Client: The site has a distinctive glutamate, a negative charge set right beside a greasy methionine. What does a binder need on a surface like that?

Consultant: That depends on the surrounding patch of the target, TsaE, a tRNA threonylcarbamoyladenosine biosynthesis protein from unclassified Flavobacteriales. None of these binders has been made or tested, so every structure and binding effect is a prediction.

Client: Here is the target: MKKEFKIYSETDFAEPVKYILNLNKSKILIFQGDLGIGKTTFIKYFCLEIGVIDIVTSPTFPIINEYITQGNESVFHFDFYRLDSIKDVIDIGTEMYLSSGKFCFIEWPDLVKTLLPDNFISISMSFEDDCRLIKIS

And here is the starting minibinder: DDEEEEELEETLKILIEKYEEVYDEFVEFLKENGSSDDPDYRREYRFYALRLYALAVVSERIAARIQRLREERQ

The predicted pose of the binder on its target:
């Protein structure tokens, strides 16, 4: 089932975050959208809602950031932008994180798609007129 | 369909090769390390076990997906 949200300010991220949490469909979330569209910002607000206590920053250079929640649960945040192949994705142990049962936020997911289980959530972000459009499927 | 099967086959090959690499590393770890009571030893042992388990589970899922695609072409 697809759902759309219009984002005019950062506080508008609260609705799509709550929608995803209420679905309780999957903890594996993939994010598609151009540089600067707000993928990491959306992930920051998501992380706040689930109780992450670490500073959420873009993992473009380290590839994977691990955050800890107030409940001492791990949350994993990936950015595959700098990787070249599925072999690179597997070499860093991605399958272990995807199998962990913990939230996985994945930016630039094209290379990882063959590793994904059937029940992931896809978030597409684009600019539309005077707002950002978030499509969740 | 043929393109999807080819991508899955490449992924599966890489996963199997990685499994073999990690398995060999685990064997070397077991040879070089001693007490199972040491927290550092237990943590590293668990890391290897979890990674090998994940590689096997994902490989099996992908192999099943490939088999279904092949049967659909029958």

Consultant: The binder has 74 residues, so any higher number belongs to the target. That glutamate is E95, next to M96. The binder's first helix lies against K87, I90, D91, T114 and L115, while its second reaches from E95 and M96 across to P117. The starting design is our running best, and each step mutates whichever design holds that place.

Client: Does I14K confer improved recognition of the target?

Consultant: No, predicted recognition worsens greatly. I14, on the first helix, rests against the target's K87 and I90, and the lysine variant cannot be placed reliably. A positive charge probably suits neither a neighbouring lysine nor a hydrophobic isoleucine.

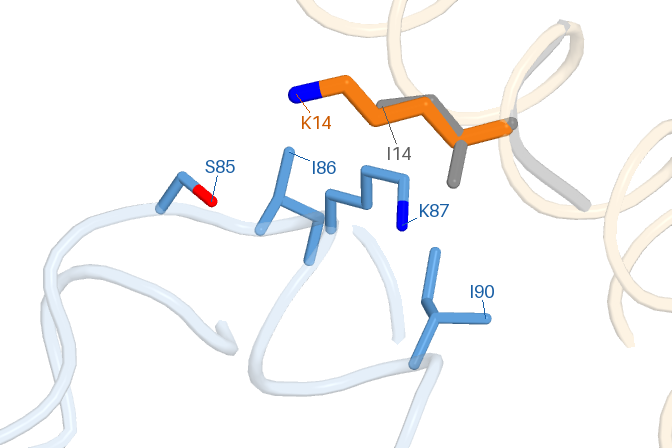
I14K overlaid on the earlier pose near S85, I86, K87 and I90, with the old side chain gray, the new one orange and target residues blue. Dashes in these pictures mark polar contacts in a single prediction; the description keeps to bonds found in a majority of the models.

Client: We are deciding which designs to keep, so should I14V+R51H+V58T bind worse than the running best?

Consultant: Yes, far worse in the prediction, with no dependable binding position. R51, on the second helix, hydrogen-bonds to the backbone of I90 and D91 and forms a salt bridge with E95. Histidine is shorter and mostly uncharged, so it is a suspect. But valine also trims position 14, and threonine adds polarity where V58 grazes E95, S99 and L115.

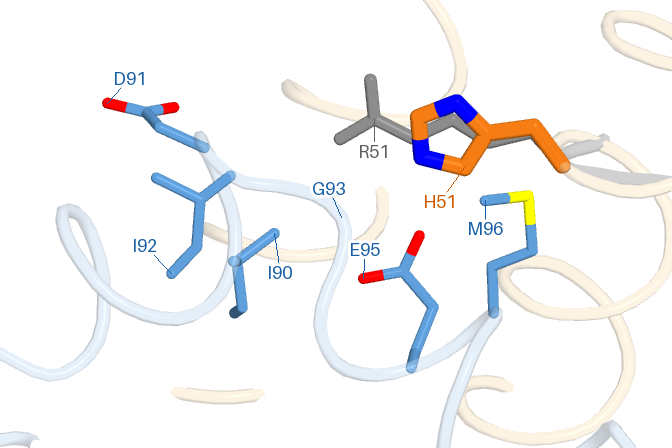
R51H overlaid on the earlier pose, near the target's I90, D91 and E95.

Client: Is this binder improved by L8N+L15N+R51F?

Consultant: It appears not; predicted binding falls sharply, and the arrangement becomes uncertain. On the first helix, L8 touches T114 and L15 nestles against I90 and L115. Both turn polar, while phenylalanine cannot supply R51's hydrogen bonds or charge. I cannot divide the blame.

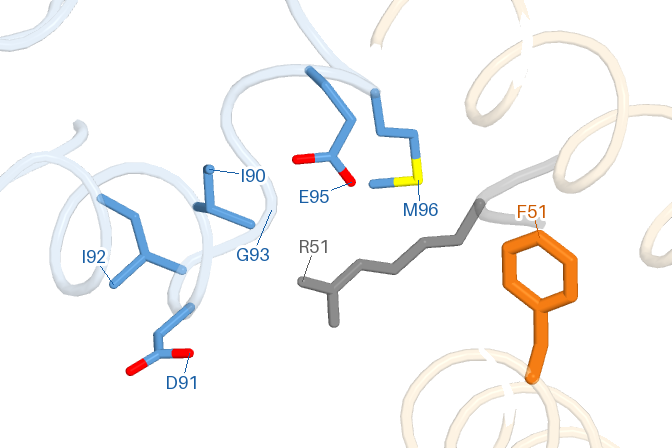
R51F overlaid on the earlier pose, near the target's I90, D91 and E95.

Client: Does L8F give better recognition?

Consultant: Yes, predicted recognition improves. Phenylalanine lies against T114 as leucine does, and the binder's T11 gains contact with I86. The broader ring may settle this end of the helix more snugly. L8F carries forward as the running best.

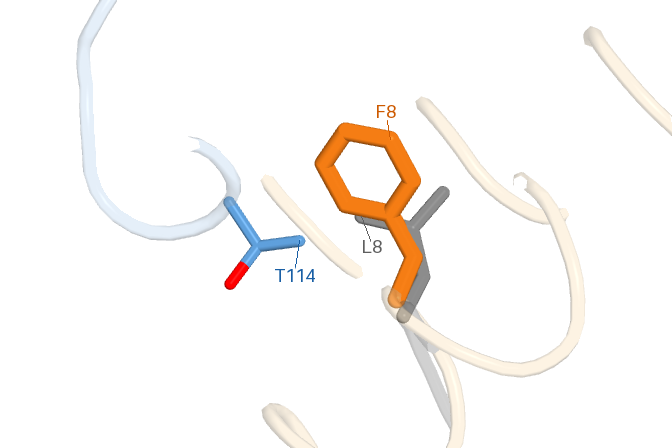
L8F beside the target's T114.

Client: Should the L55I variant bind worse than the running best?

Consultant: No, it is expected to bind about the same. Either side chain leans on E95 from the second helix, so moving the branch of this hydrophobic residue seems to matter little. L55 stays.

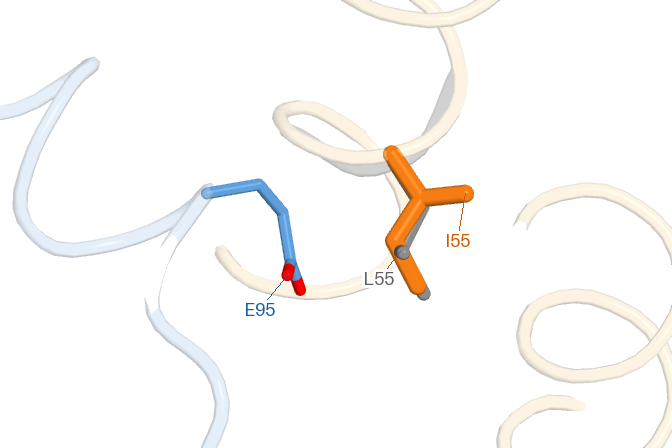
L55I beside the target's E95.

Client: Is the binder improved by T11Q?

Consultant: It appears not; modelled binding is much worse. T11 hydrogen-bonds to T114 and fits against I86, T114 and L115. Glutamine keeps the bond but loses L115. The second helix gains contacts along T114 to L116, evidently without compensating. A compact residue probably fits this spot better than a long polar one.

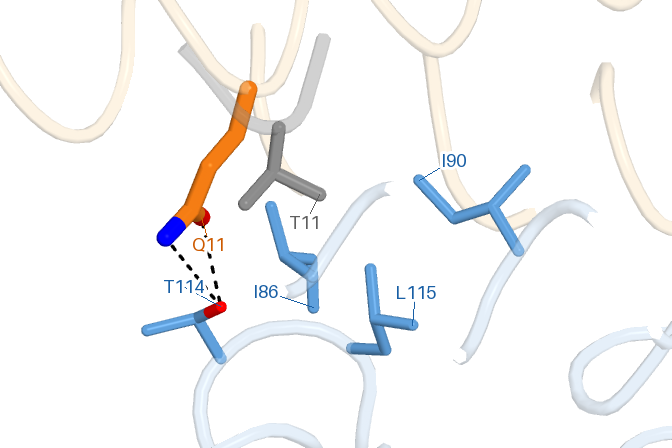
T11Q with the target's I86, I90, T114 and L115.

Client: Does A54V confer improved recognition?

Consultant: No, predicted recognition is essentially unaffected. A54, on the second helix, meets E95 and M96, and valine also reaches S99. The binder's L50 picks up M96, but T11 slips off L115. The gains and loss may cancel, and we keep alanine.

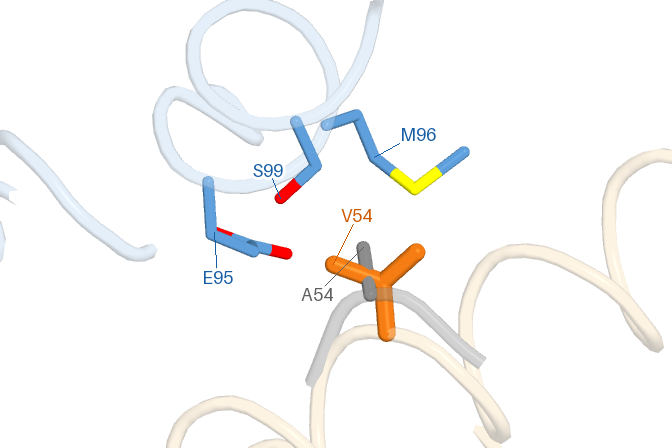
A54V with the target's E95, M96 and S99.

Client: For our shortlist, should F8N+I14Y+I62Q bind worse than the running best?

Consultant: Yes, it is predicted to be worse. N8 and Q62 each hydrogen-bond to T114, which F8 rests on and I62 only brushes. Y14 retains K87 and I90 and adds a hydrogen bond to D91. However, although V58 gains L115, T11 loses its hold on both T114 and L115. The new polar contacts may come at that threonine's expense.

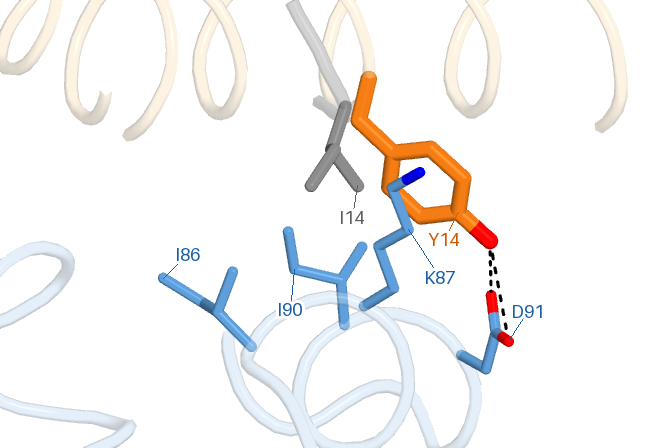
I14Y with the target's I86, K87, I90 and D91.

Client: Is the binder improved by R61M+I62Y+R68N?

Consultant: It appears not; predicted binding drops steeply, with no trustworthy placement. On the second helix, R61 hydrogen-bonds to the backbone of L115 and lies against P117, and methionine cannot donate that bond. Tyrosine also adds bulk near T114 and L115, while asparagine removes a positive charge near D118. Any of these could contribute.

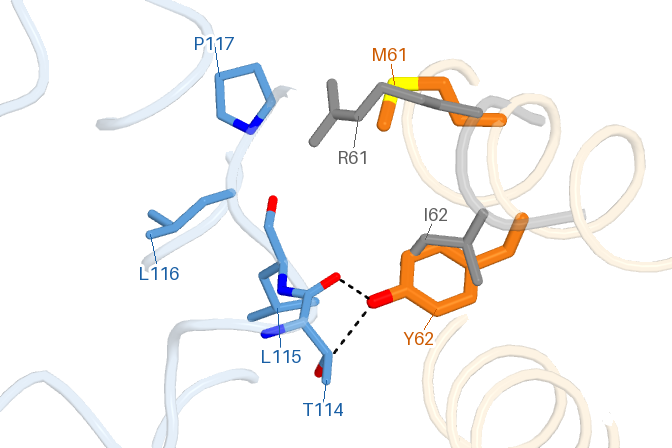
I62Y and R61M with the target's T114, L115, L116 and P117.

Client: Does L15W improve recognition of the target?

Consultant: No, computed recognition is far poorer, and the binder finds no convincing seat. L15 fits against I90 and L115. Tryptophan is hydrophobic too, so its much larger ring is the likely problem.

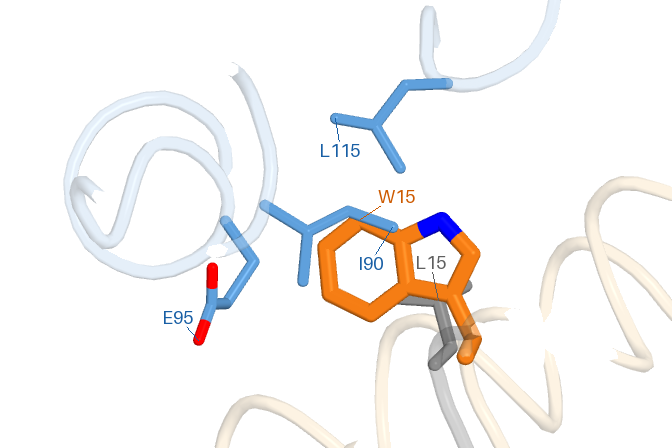
L15W with the target's I90, E95 and L115.

Client: Should E7A bind worse than the running best?

Consultant: Yes, far worse by prediction. Position 7, early in the first helix, only skims T114 as either glutamate or alanine, so the contacts do not explain it. The lost negative charge might matter to the helix or to longer-range attraction.

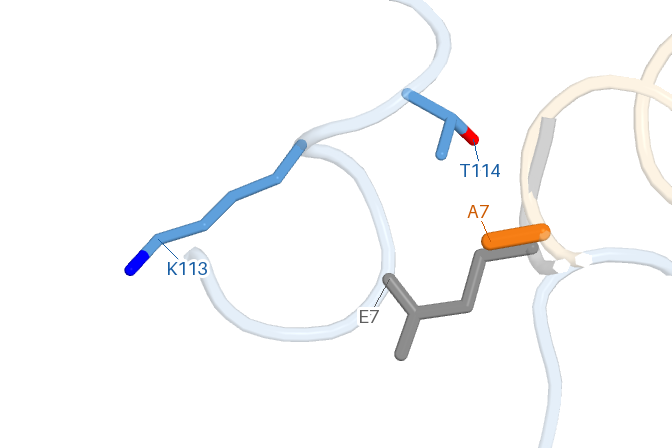
E7A near the target's K113 and T114.

Client: Is the binder improved by E7Q+L55I+R61L?

Consultant: It appears not; predicted binding worsens greatly and the placement is unreliable. L55I alone changes little beside E95. Suspicion therefore falls on removing E7's charge, on losing R61's bond to the L115 backbone, or on both.

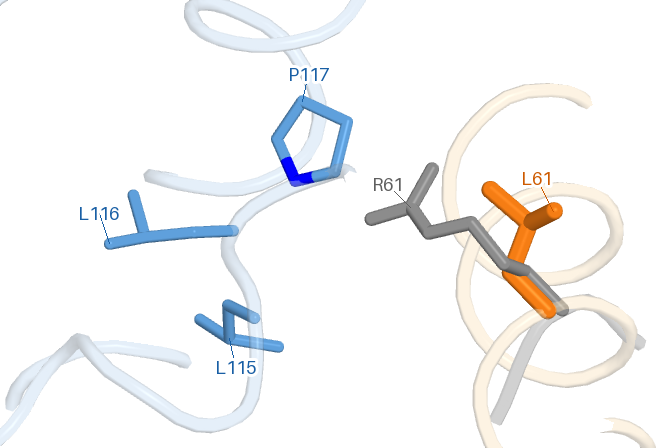
R61L overlaid on the earlier pose, near the target's L115, L116 and P117.

Client: Does F8N+F47Y+Y53W confer improved recognition?

Consultant: Yes, recognition improves in the prediction. N8 keeps the contact with T114, and on the second helix Y47 lies against M96 as phenylalanine does. W53 reaches S99, whereas tyrosine has no consistent partner. The binder's R65 also gains hydrogen bonds to the backbone of T114 and L116.

The larger ring may extend the interface, but no mutation is isolated here, and F8N also occurs in a weaker combination. All three carry forward in the new running best.

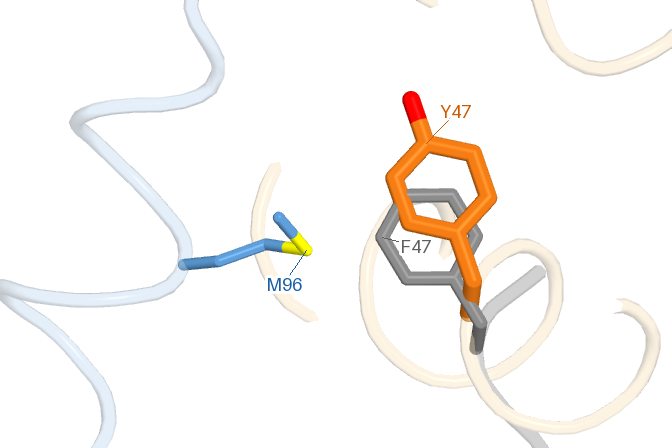
F47Y beside the target's M96.

Client: In choosing what to keep, should we expect A54T+V58S+R68H to bind worse than the running best?

Consultant: No, it is predicted to be about the same. T54 adds a hydrogen bond to E95 and contact with S99, and R51 nestles closer to E95. Against that, S58 only grazes E95 where valine sits on it, H68 gives up arginine's salt bridge with D118, T11 loses L115 and W53 loses S99. It looks like an even trade, and the running best stands.

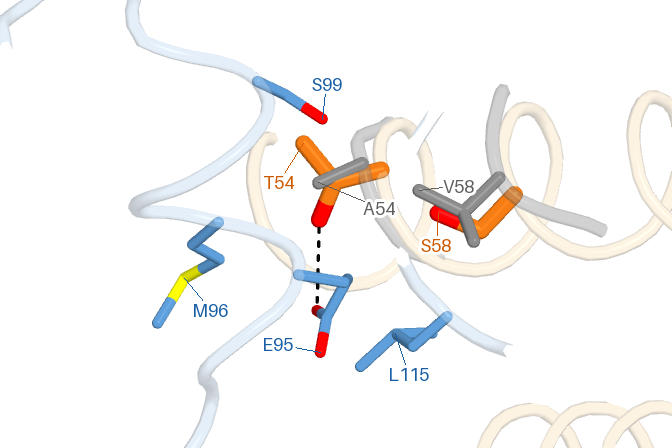
A54T and V58S with the target's E95, M96, S99 and L115.

Client: Is the binder improved by A54R?

Consultant: It appears not; predicted binding worsens. Arginine forms no salt bridge with E95, instead leaving it to lie against M96 and S99. W53 loses S99, V58 loses E95, and the binder's E21 comes close to the like-charged D91. The long side chain probably crowds a spot that accommodates alanine, valine or threonine.

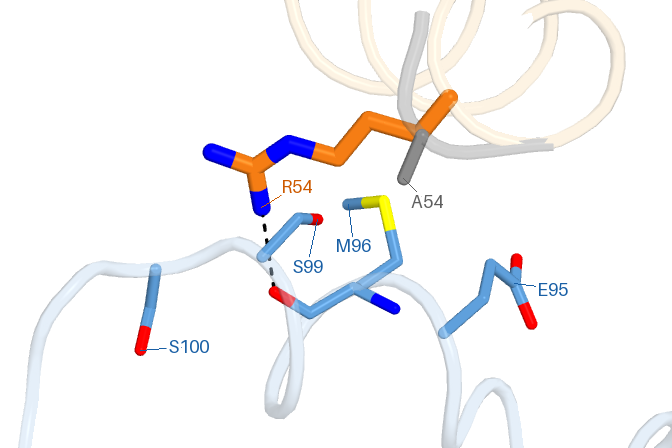
A54R with the target's E95, M96, S99 and S100.

Client: Does E7D give better recognition?

Consultant: No, modelled recognition is about unchanged, so E7 stays. Aspartate just brushes T114, as glutamate does. Set beside E7A, this suggests that negative charge matters more here than length.

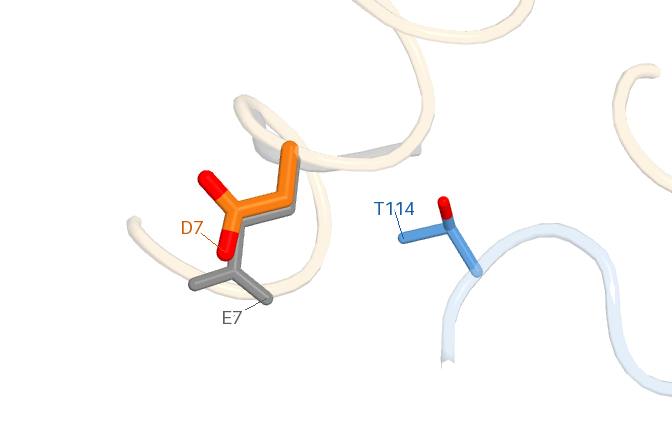
E7D near the target's T114.

Client: Should L15Y+R51K+I62M bind worse than the running best?

Consultant: Yes, it is predicted to be far worse, without a credible docking position. Tyrosine puts a large ring against I90 and L115, recalling L15W. Lysine keeps R51's charge but lacks the forked tip that suits bonding to both the backbone and E95. Methionine also replaces I62, which now rests on L115, so the cause is unresolved.

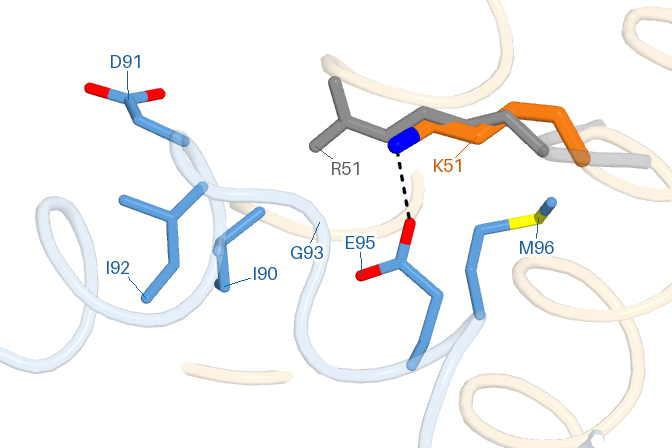
R51K with the target's I90, D91 and E95.

Client: Is the binder improved by I14M+K18R+R68Q?

Consultant: It appears not; computed binding is much weaker. M14 trades I90 for I86 while keeping K87. R18, on the first helix, still touches I90 but loses lysine's salt bridge with D91, and Q68 loses the one with D118. V58 gains L115, but T11 loses it and R65's backbone bonds disappear. Keeping a charge evidently does not guarantee keeping its partner.

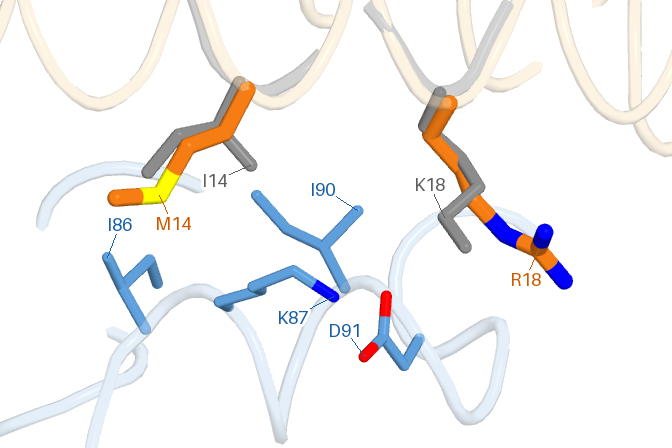
I14M and K18R with the target's I86, K87, I90 and D91.

Client: Does E7H+A54I+L55K confer improved recognition?

Consultant: No, predicted recognition worsens greatly, and the binder cannot be positioned with assurance. Histidine removes E7's negative charge, isoleucine adds bulk against E95 and M96, and lysine replaces the hydrophobic L55 beside E95. Each is a plausible cost, though none is isolated.

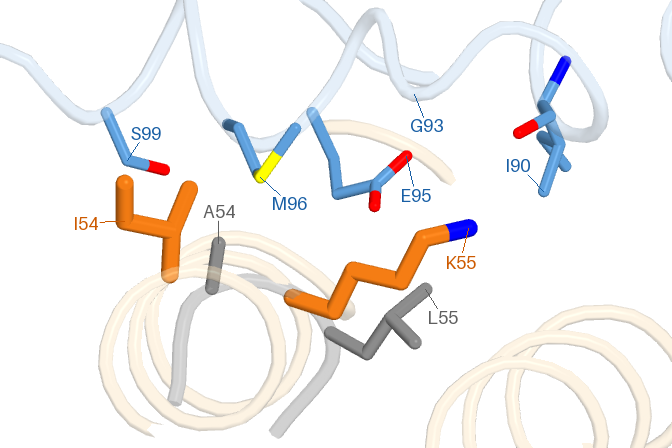
A54I and L55K overlaid on the earlier pose, near the target's I90, E95, M96 and S99.

Client: Which design comes out best overall?

Consultant: The one with L8N+F47Y+Y53W relative to the start, reached by way of L8F. It is predicted to bind far better than the starting design, with a confidently modelled interface.

Its sequence is: DDEEEEENEETLKILIEKYEEVYDEFVEFLKENGSSDDPDYRREYRYYALRLWALAVVSERIAARIQRLREERQ

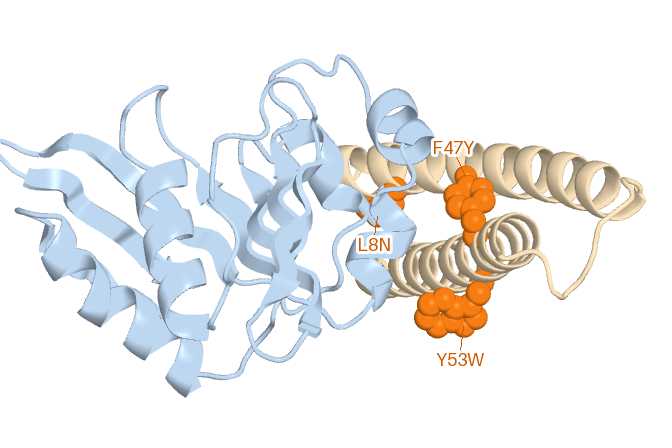
The whole final complex, with the target pale blue, the binder pale orange and side chains that differ from the start as orange spheres.

Client: So what does this target want from a binder?

Consultant: On the first helix, the predictions favor medium-sized hydrophobic residues, I14 and L15, against the target's I90 and L115, with a compact T11 hydrogen-bonding to T114. Single mutations support each of these. They also favor an acidic residue at 7, for reasons the contacts leave open, while position 8 accepts quite different side chains.

Around that core, they favor positive side chains that reach acids and backbone: K18 to D91, R51 to E95 and the backbone of I90 and D91, and R61 and R65 to the backbone from T114 to L116. That evidence is softer, coming from contacts and combined mutations, and R68's bridge to D118 looks dispensable in at least one setting. Near E95, M96 and S99, the best design has aromatic rings at 47 and 53, a small residue at 54 and an aliphatic one at 55.

The predictions argue against lysine at 14, a big ring at 15, a long side chain at 11 or 54, and removing the charge at 7. They also discourage replacing R51 or R61, since every combination that does so fares far worse.